Biochemist: This site on a bacterial VanW family protein mixes exposed strand backbone, greasy side chains, histidines and charges. How does a minibinder cover such a surface and repay the cost of stripping water from its polar groups?

Target: MWDLLFGAMLSVFVAGKSQFSGVQPLASHAFSMGYRYQDPWVSEVFADNILLTLAYMRQTVRKGEPVDWSTVREPFHWSLDIEPGSVVTYHANVLPKYERIAIPLTNVYFNGSEGFRSDGYLVGDGTCQLASLLSWVARDAGLTVEAPVNHDFAAIPEVPKEQGVSIYSHPTNKARSATQNLYIQNDFSRVVRFAFHYDGETLRISASKLL

Starting binder: SDIEIALAEAMLLNDKLYVVVVDKDNNVYIFTTDEDDITEDLDDYTETEIDSDDIDGTVTSILLLWDDNDVLISVWTDKGIYEFTVDEDGNLTQ

In silico complex, binder last:
């Protein structure tokens, strides 16, 4: 395949309505958003916190504004393009080596003032599960992934235990926050697209190279 | 002979190119060809049309996904989400 000629051909096909030229699949994983736990209320809290995290990533919710849960819970698709050589991070509290180059997906602390719900034990439960799904896709896609703290103390439904990532972010505990983060670097020579698809029941994350 | 394209998405999966096109009349077409046979002319491709009775509403976006060797087509409209599978043999199911 002539990568440059192929890209030019596909750009002609999609001209007018889409920036997309075509993709080559790398990895895709999904998990259910309903019935993650036996207790339906616990399942709802985890799903809501995952969807709220995604709403912050998509910038459909902003810090300091009321959370519109009817919007947060809507089905959606959304994509994120990672340029060659770029480093994206799950949140904005990063290790010193990434301070000037990281592109954070969120700037939240996953707390109640940001709209995150409590399941009776913790506020913001679910953010580690989303990060773990993203890490799983990124690793299987062949991207460089750094997650200094593993989430091996508890199973994440439908995610292999070894893919677990611990997430923590706090405005004053910067050292812990930086180690409980997810770092993804695109070492390919092509743009890598992460596609997020939520149909109301299943969340799927897919990684592809743009052609 | 020319389709007036409103939306288009493409995926290269297992040496096959899948191009999903929505025309300005809200018709959804799937064009496929082997990677070695890619041309600029969709008339050279194998064409399948999604039955308009399987989709309600005006298409606002298309998302191409995959599961193993199957292409998953998520058609988003103002009335709902309609999901289709194209297997490696080209068979379309909902």
């Amino acid at each position: 395949m002539w990568d440059l000629l192929f890209g030019a051909m596909l750009s002609v096909f999609v001209a007018g309505k889409s920036q997309f030229s075509g993709v080559q699949p790398l990895a895709s994983h999904a998990f259910s958003m309903g019935y993650r736990y036996q207790d339906p209320w616990v399942s709802e809290v985890f799903a809501d916190n995952i969807l709220l995290t995604l709403a912050y990533m998509r910038q459909t919710v902003r810090k300091g504004e009321p959370v519109d849960w009817s919007t947060v819970r809507e089905p959606f698709h959304w994509s994120l393009d990672i340029e060659p050589g770029s480093v994206v991070t799950y949140h904005a509290n990063v290790l010193p080596k990434y301070e000037r180059i990281a592109i954070p997906l969120t700037n939240v602390y996953f707390n109640g003032s940001e709209g995150f719900r409590s399941d009776g034990y913790l506020v913001g439960d679910g953010t580690c599960q989303l990060a773990s799904l993203l890490s799983w896709v990124a690793r299987d896609a062949g991207l460089t992934v750094e997650a200094p703290v593993n989430h091996d103390f508890a199973a994440i439904p439908e995610v292999p235990k070894e893919q677990g990532v611990s997430i923590y972010s706090h405005p004053t505990n910067k050292a812990r926050s930086a180690t409980q983060n997810l770092y993804i670097q695109n070492d390919f020579s092509r743009v890598v697209r992460f596609a997020f698809h939520y149909d109301g029941e299943t969340l799927r994350i897919s990684a592809s190279k743009l052609l | 002979s020319d389709i007036e394209i409103a939306l288009a998405e493409a995926m290269l999966l297992n040496d096959k190119l899948y191009v999903v096109v929505v025309d300005k009349d809200n018709n959804v077409y799937i064009f496929t060809t082997d990677e070695d046979d890619i041309t600029e002319d969709l008339d050279d491709y194998t064409e399948t049309e999604i039955d308009s009775d399987d989709i309600d509403g005006t298409v606002t976006s298309i998302l191409l996904l995959w599961d193993d060797n199957d292409v998953l087509i998520s058609v988003w409209t103002d009335k709902g989400i309609y999901e289709f599978t194209v297997d490696e043999d080209g068979n379309l199911t909902q």

Structural biologist: It starts by pairing its first strand with the backbone of target V23, while its fifth and sixth strands meet target H77, H197 and R204. All structures and binding outcomes here are computed by a predictive model, not measured. Each variant is compared with the template, the best design so far.

Biochemist: How would you categorise L to V at position 65, in the binder's fifth strand?

Structural biologist: Strongly affinity-reducing, by prediction. Leucine rests against target H197 and R204, whereas the shorter valine reaches only R204. The binder shifts and its S74 also stops packing against H197, so the extra reach probably matters.

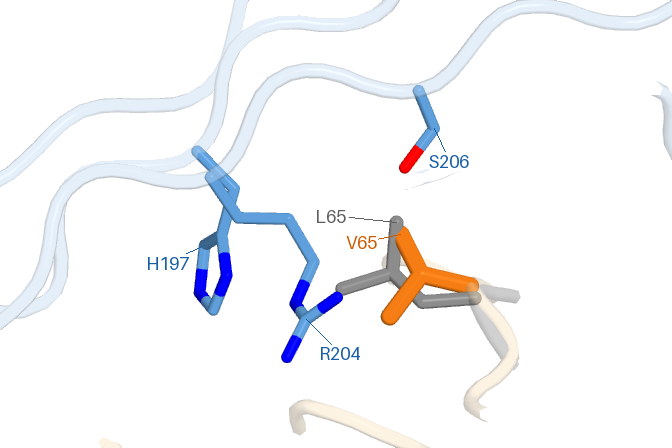
L to V at position 65 near target H197, R204 and S206, with the old side chain gray, the new one orange and target residues blue. The close-ups each come from a single predicted structure, whose polar contacts are dashed; the text counts only contacts that most of the models share.

Biochemist: Would T to D at loop position 39 be worth keeping?

Structural biologist: Not especially; predicted binding barely changes. The binder moves, but both side chains only graze target F13, so the added charge seems to have little to act on.

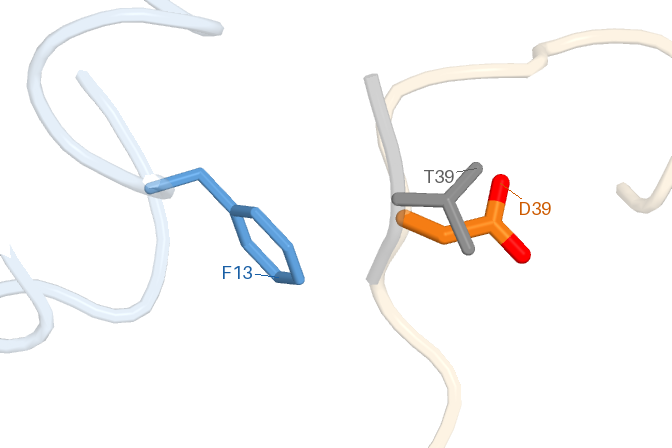
T to D at position 39, with target F13.

Biochemist: Tighter or looser after E to D at position 40, in the same loop?

Structural biologist: Neither, really, in the model. Glutamate lies against target M9, while the shorter aspartate just brushes target L10 as the binder repositions. The M9 contact appears dispensable.

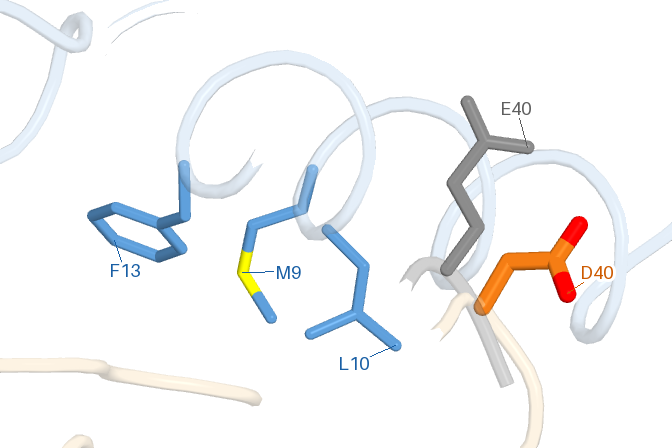
E to D at position 40, with target M9, L10 and F13.

Biochemist: If the template acquires Y to W at loop position 45 and L to Q at position 65, which way does binding move?

Structural biologist: Sharply downward, most likely. Tryptophan finds target A8, where tyrosine has no lasting partner. Glutamine keeps R204 and hydrogen-bonds to target S206 and the A195 backbone, but leaves H197, and the binder shifts. The new bonds may not repay burying a polar group, though neither mutation can be blamed separately.

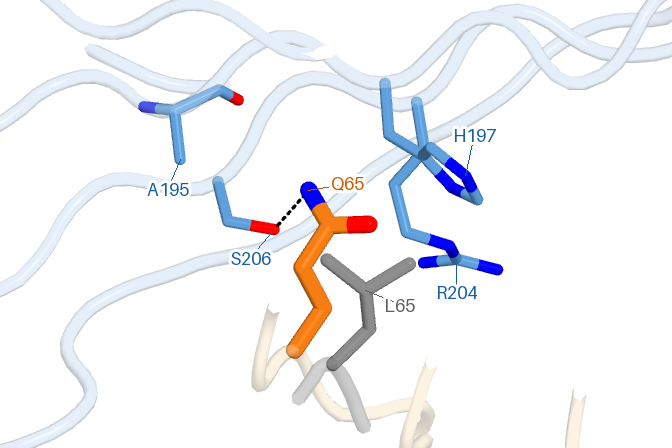
L to Q at position 65, with target A195, H197, R204 and S206.

Biochemist: Do S to V at position 74 and W to I at position 76, both in the sixth strand, improve recognition?

Structural biologist: No, predicted recognition worsens greatly. In the template, serine hydrogen-bonds to target H197, and tryptophan spreads across target P75, F76, H77 and H197. The variant has no reliable placement, so its contacts are unknown. Losing the hydroxyl, the broad ring or both could be responsible.

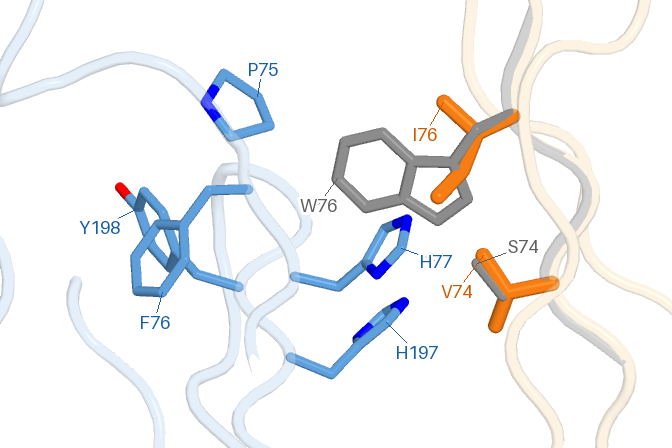
S to V at position 74 and W to I at position 76, overlaid on the earlier pose, with target P75, F76, H77, H197 and Y198.

Biochemist: Which category fits L to V at position 63, in the fifth strand?

Structural biologist: Affinity-enhancing, by prediction, so this becomes the template. Valine retains both of leucine's partners, target H77 and H197. Binder W76 gains a hydrogen bond to H197, and binder I38 meets target W2. Perhaps the smaller, strand-favoring side chain lets its neighbors settle closer.

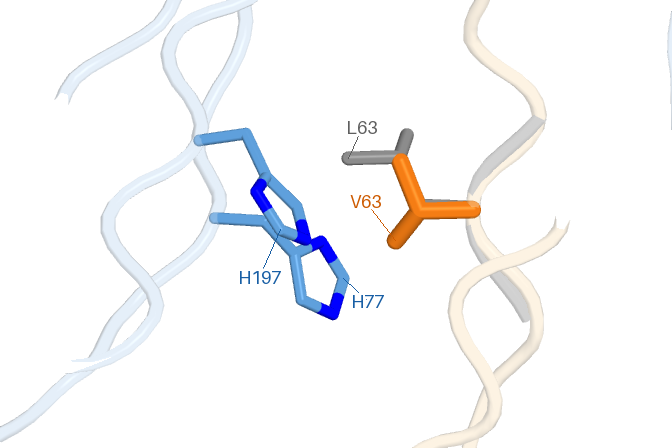
L to V at position 63, with target H77 and H197.

Biochemist: Is M to W at position 11, in the first strand, worth adopting?

Structural biologist: No, predicted binding declines. Methionine fits against target V23 and P25, but tryptophan only skims target F20. The binder shifts, and despite new contacts elsewhere, its L12 loses backbone hydrogen bonding to V23. The rigid ring is probably too bulky for this strand pairing.

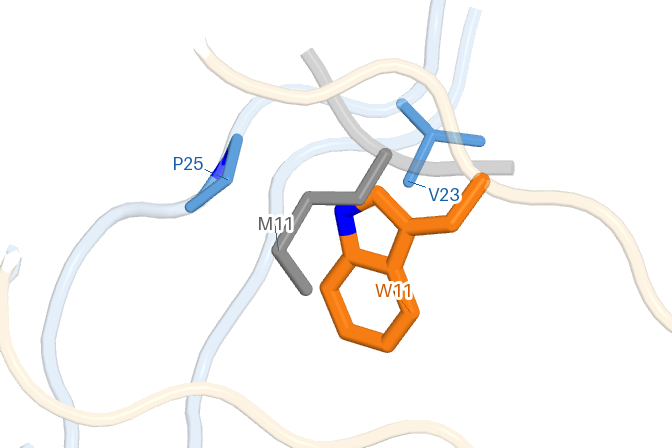
M to W at position 11, with target V23 and P25.

Biochemist: Does L to K at position 65 tighten or loosen binding?

Structural biologist: It comes out much looser in the model. Lysine still touches target H197 and R204, but brings a positive charge beside arginine. Repulsion may explain why the binder moves and its W66 loses a backbone hydrogen bond with R204.

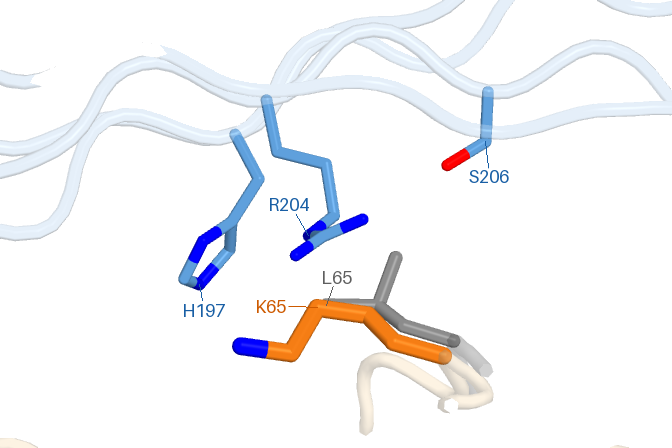
L to K at position 65, with target H197, R204 and S206.

Biochemist: Where would binding go with D to E at position 67, further along that strand?

Structural biologist: Upward, most likely, and the template takes it. Aspartate hardly reaches target R204, while glutamate, one carbon longer, forms a salt bridge with it. That seems to outweigh losing the backbone hydrogen bond between binder W66 and R204.

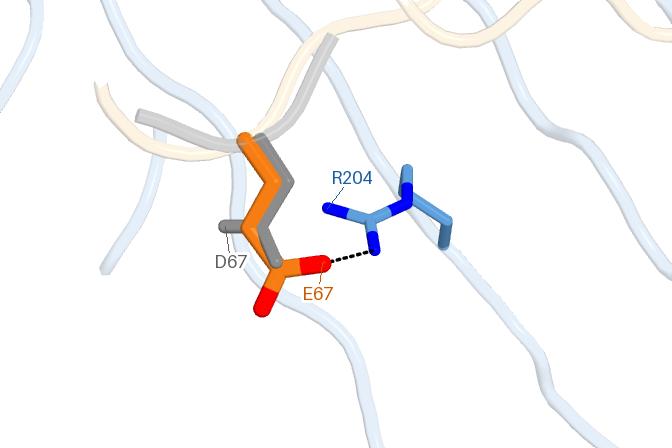
D to E at position 67, with target R204.

Biochemist: Is recognition better with L to M at position 13, in the first strand, plus I to L at position 81, in the seventh?

Structural biologist: Yes, predicted recognition improves, and both join the template. Methionine keeps leucine's contact with target P25. At 81, leucine stays against target D199 but gives up isoleucine's contact with target P75. These contacts don't explain the gain, and neither mutation can claim it alone.

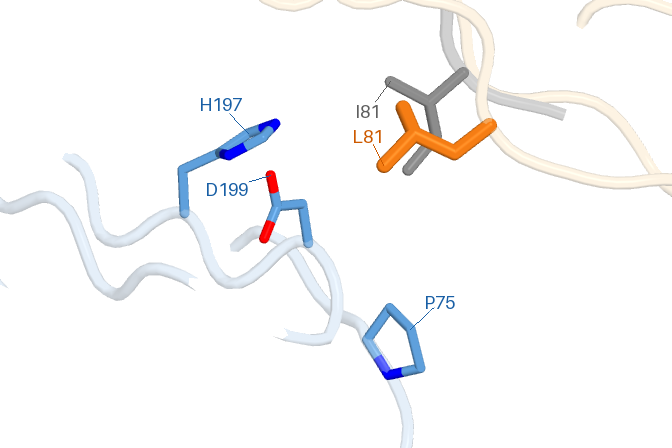
I to L at position 81, with target P75, H197 and D199.

Biochemist: How do you class E to A at loop position 35?

Structural biologist: Affinity-neutral, by prediction, so the template stands. Glutamate leans on target W2, whereas alanine scarcely touches target F6. Binder I38 also lets go of W2, suggesting that these loop contacts contribute little.

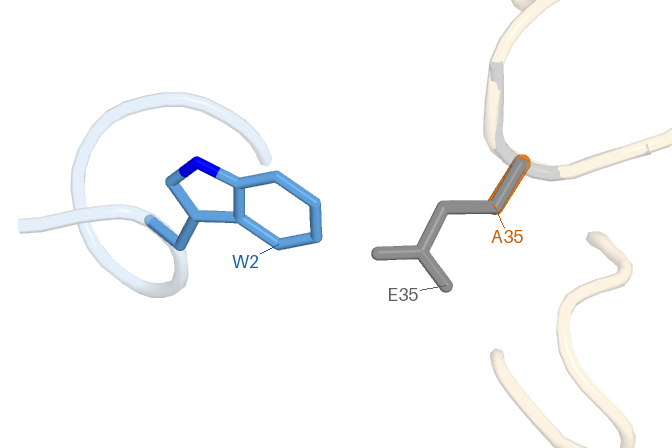
E to A at position 35, with target W2.

Biochemist: Would you keep E to W at position 35 together with W to H at position 76?

Structural biologist: No, predicted binding declines steeply. The model cannot place this variant with confidence. Histidine is smaller and more polar than tryptophan, and may fail to cover target P75, F76, H77 and H197. New bulk at 35, which faces target W2 in the template, could also be responsible.

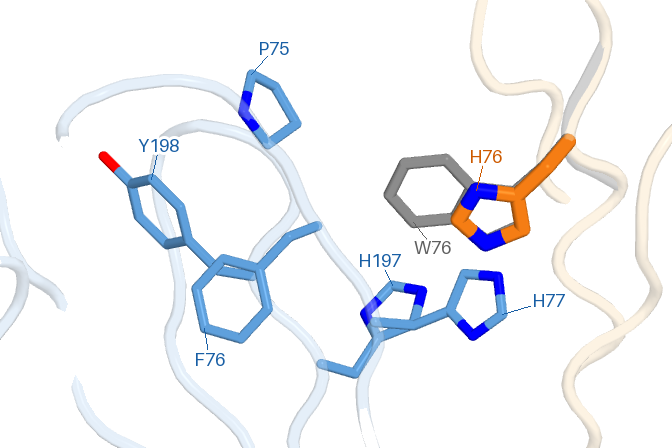
W to H at position 76, overlaid on the earlier pose, with target P75, F76, H77, H197 and Y198.

Biochemist: Tighter or looser with L to I at position 65?

Structural biologist: Far looser, in the prediction. Isoleucine keeps target H197 and R204, yet binder L17 loses target F6 and binder I38 loses target W2. The local contacts don't account for the drop, but branching nearer the backbone, as in valine, may fit poorly here.

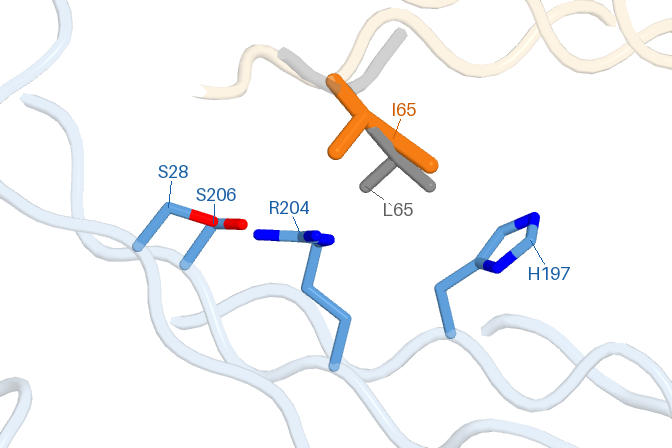
L to I at position 65, with target S28, H197, R204 and S206.

Biochemist: Suppose the template acquires A to G at position 8, in the first strand, and I to V at loop position 55. Which way does binding move?

Structural biologist: Probably nowhere; the prediction stays flat and neither is kept. Without alanine's methyl group, position 8 almost loses touch with target F20, while binder I5 gains contact and a backbone hydrogen bond with target S18, possibly compensating. Neither residue at 55 engages the target consistently.

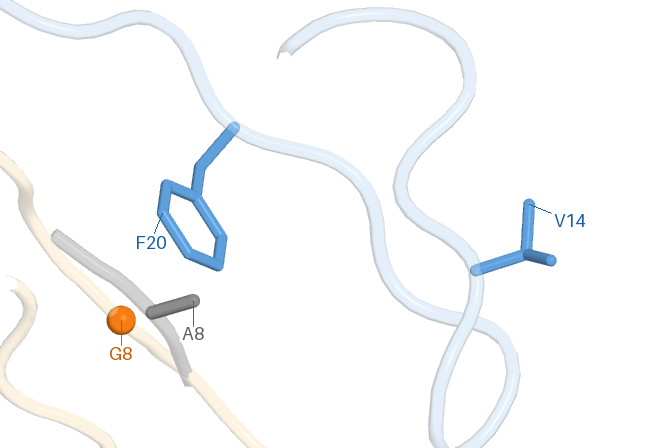
A to G at position 8, with target V14 and F20.

Biochemist: Does L to F at position 65 improve recognition?

Structural biologist: No, predicted recognition worsens, though less than with the other replacements there. Phenylalanine still meets target H197 and R204, but binder E35 and I38 both lose target W2. The ring may supply suitable nonpolar surface in an awkward shape.

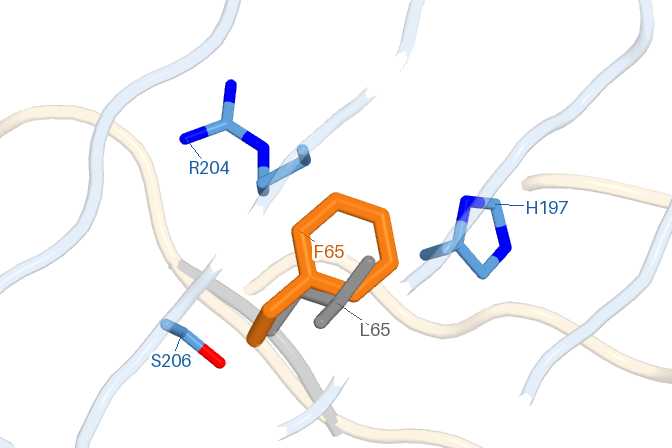
L to F at position 65, with target H197, R204 and S206.

Biochemist: Which design is best overall?

Structural biologist: The one combining L to V at position 63, D to E at position 67, L to M at position 13 and I to L at position 81. It is predicted to bind far better than the start, with a confidently modelled interface.

Final binder: SDIEIALAEAMLMNDKLYVVVVDKDNNVYIFTTDEDDITEDLDDYTETEIDSDDIDGTVTSIVLLWEDNDVLISVWTDKGLYEFTVDEDGNLTQ

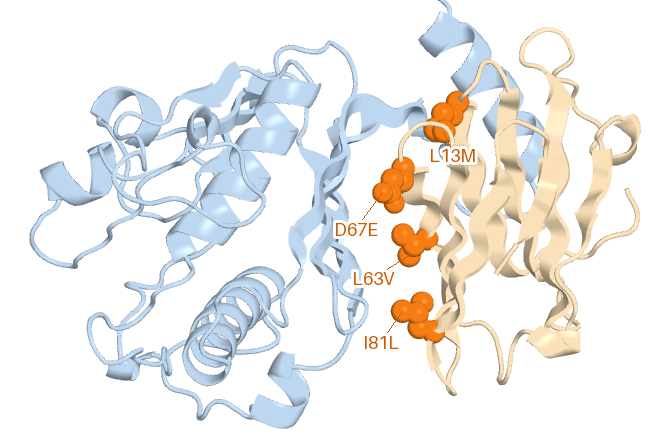
The whole final complex, with the target pale blue, the binder pale orange and side chains that differ from the start as orange spheres.

Biochemist: So what does this target want from a binder?

Structural biologist: The predictions favor backbone pairing of binder A10 and L12 with target V23, supported by flexible methionine at 11. Around target H77 and H197, they favor compact valine at binder position 63 and leucine specifically at 65, with glutamate at 67 long enough to reach target R204. Binder S74's hydroxyl and W76's broad ring look worth preserving, although they change only alongside other mutations, and M13 and L81 are supported only as a pair. Binder W66 also covers target P25, A27, S28 and S206, but its importance is untested.

Binder loop positions 35, 39 and 40 tolerate alanine, aspartate and aspartate, respectively. The predictions argue against a bulky ring at 11, and against shortening, rebranching, enlarging or adding positive charge to the side chain at 65.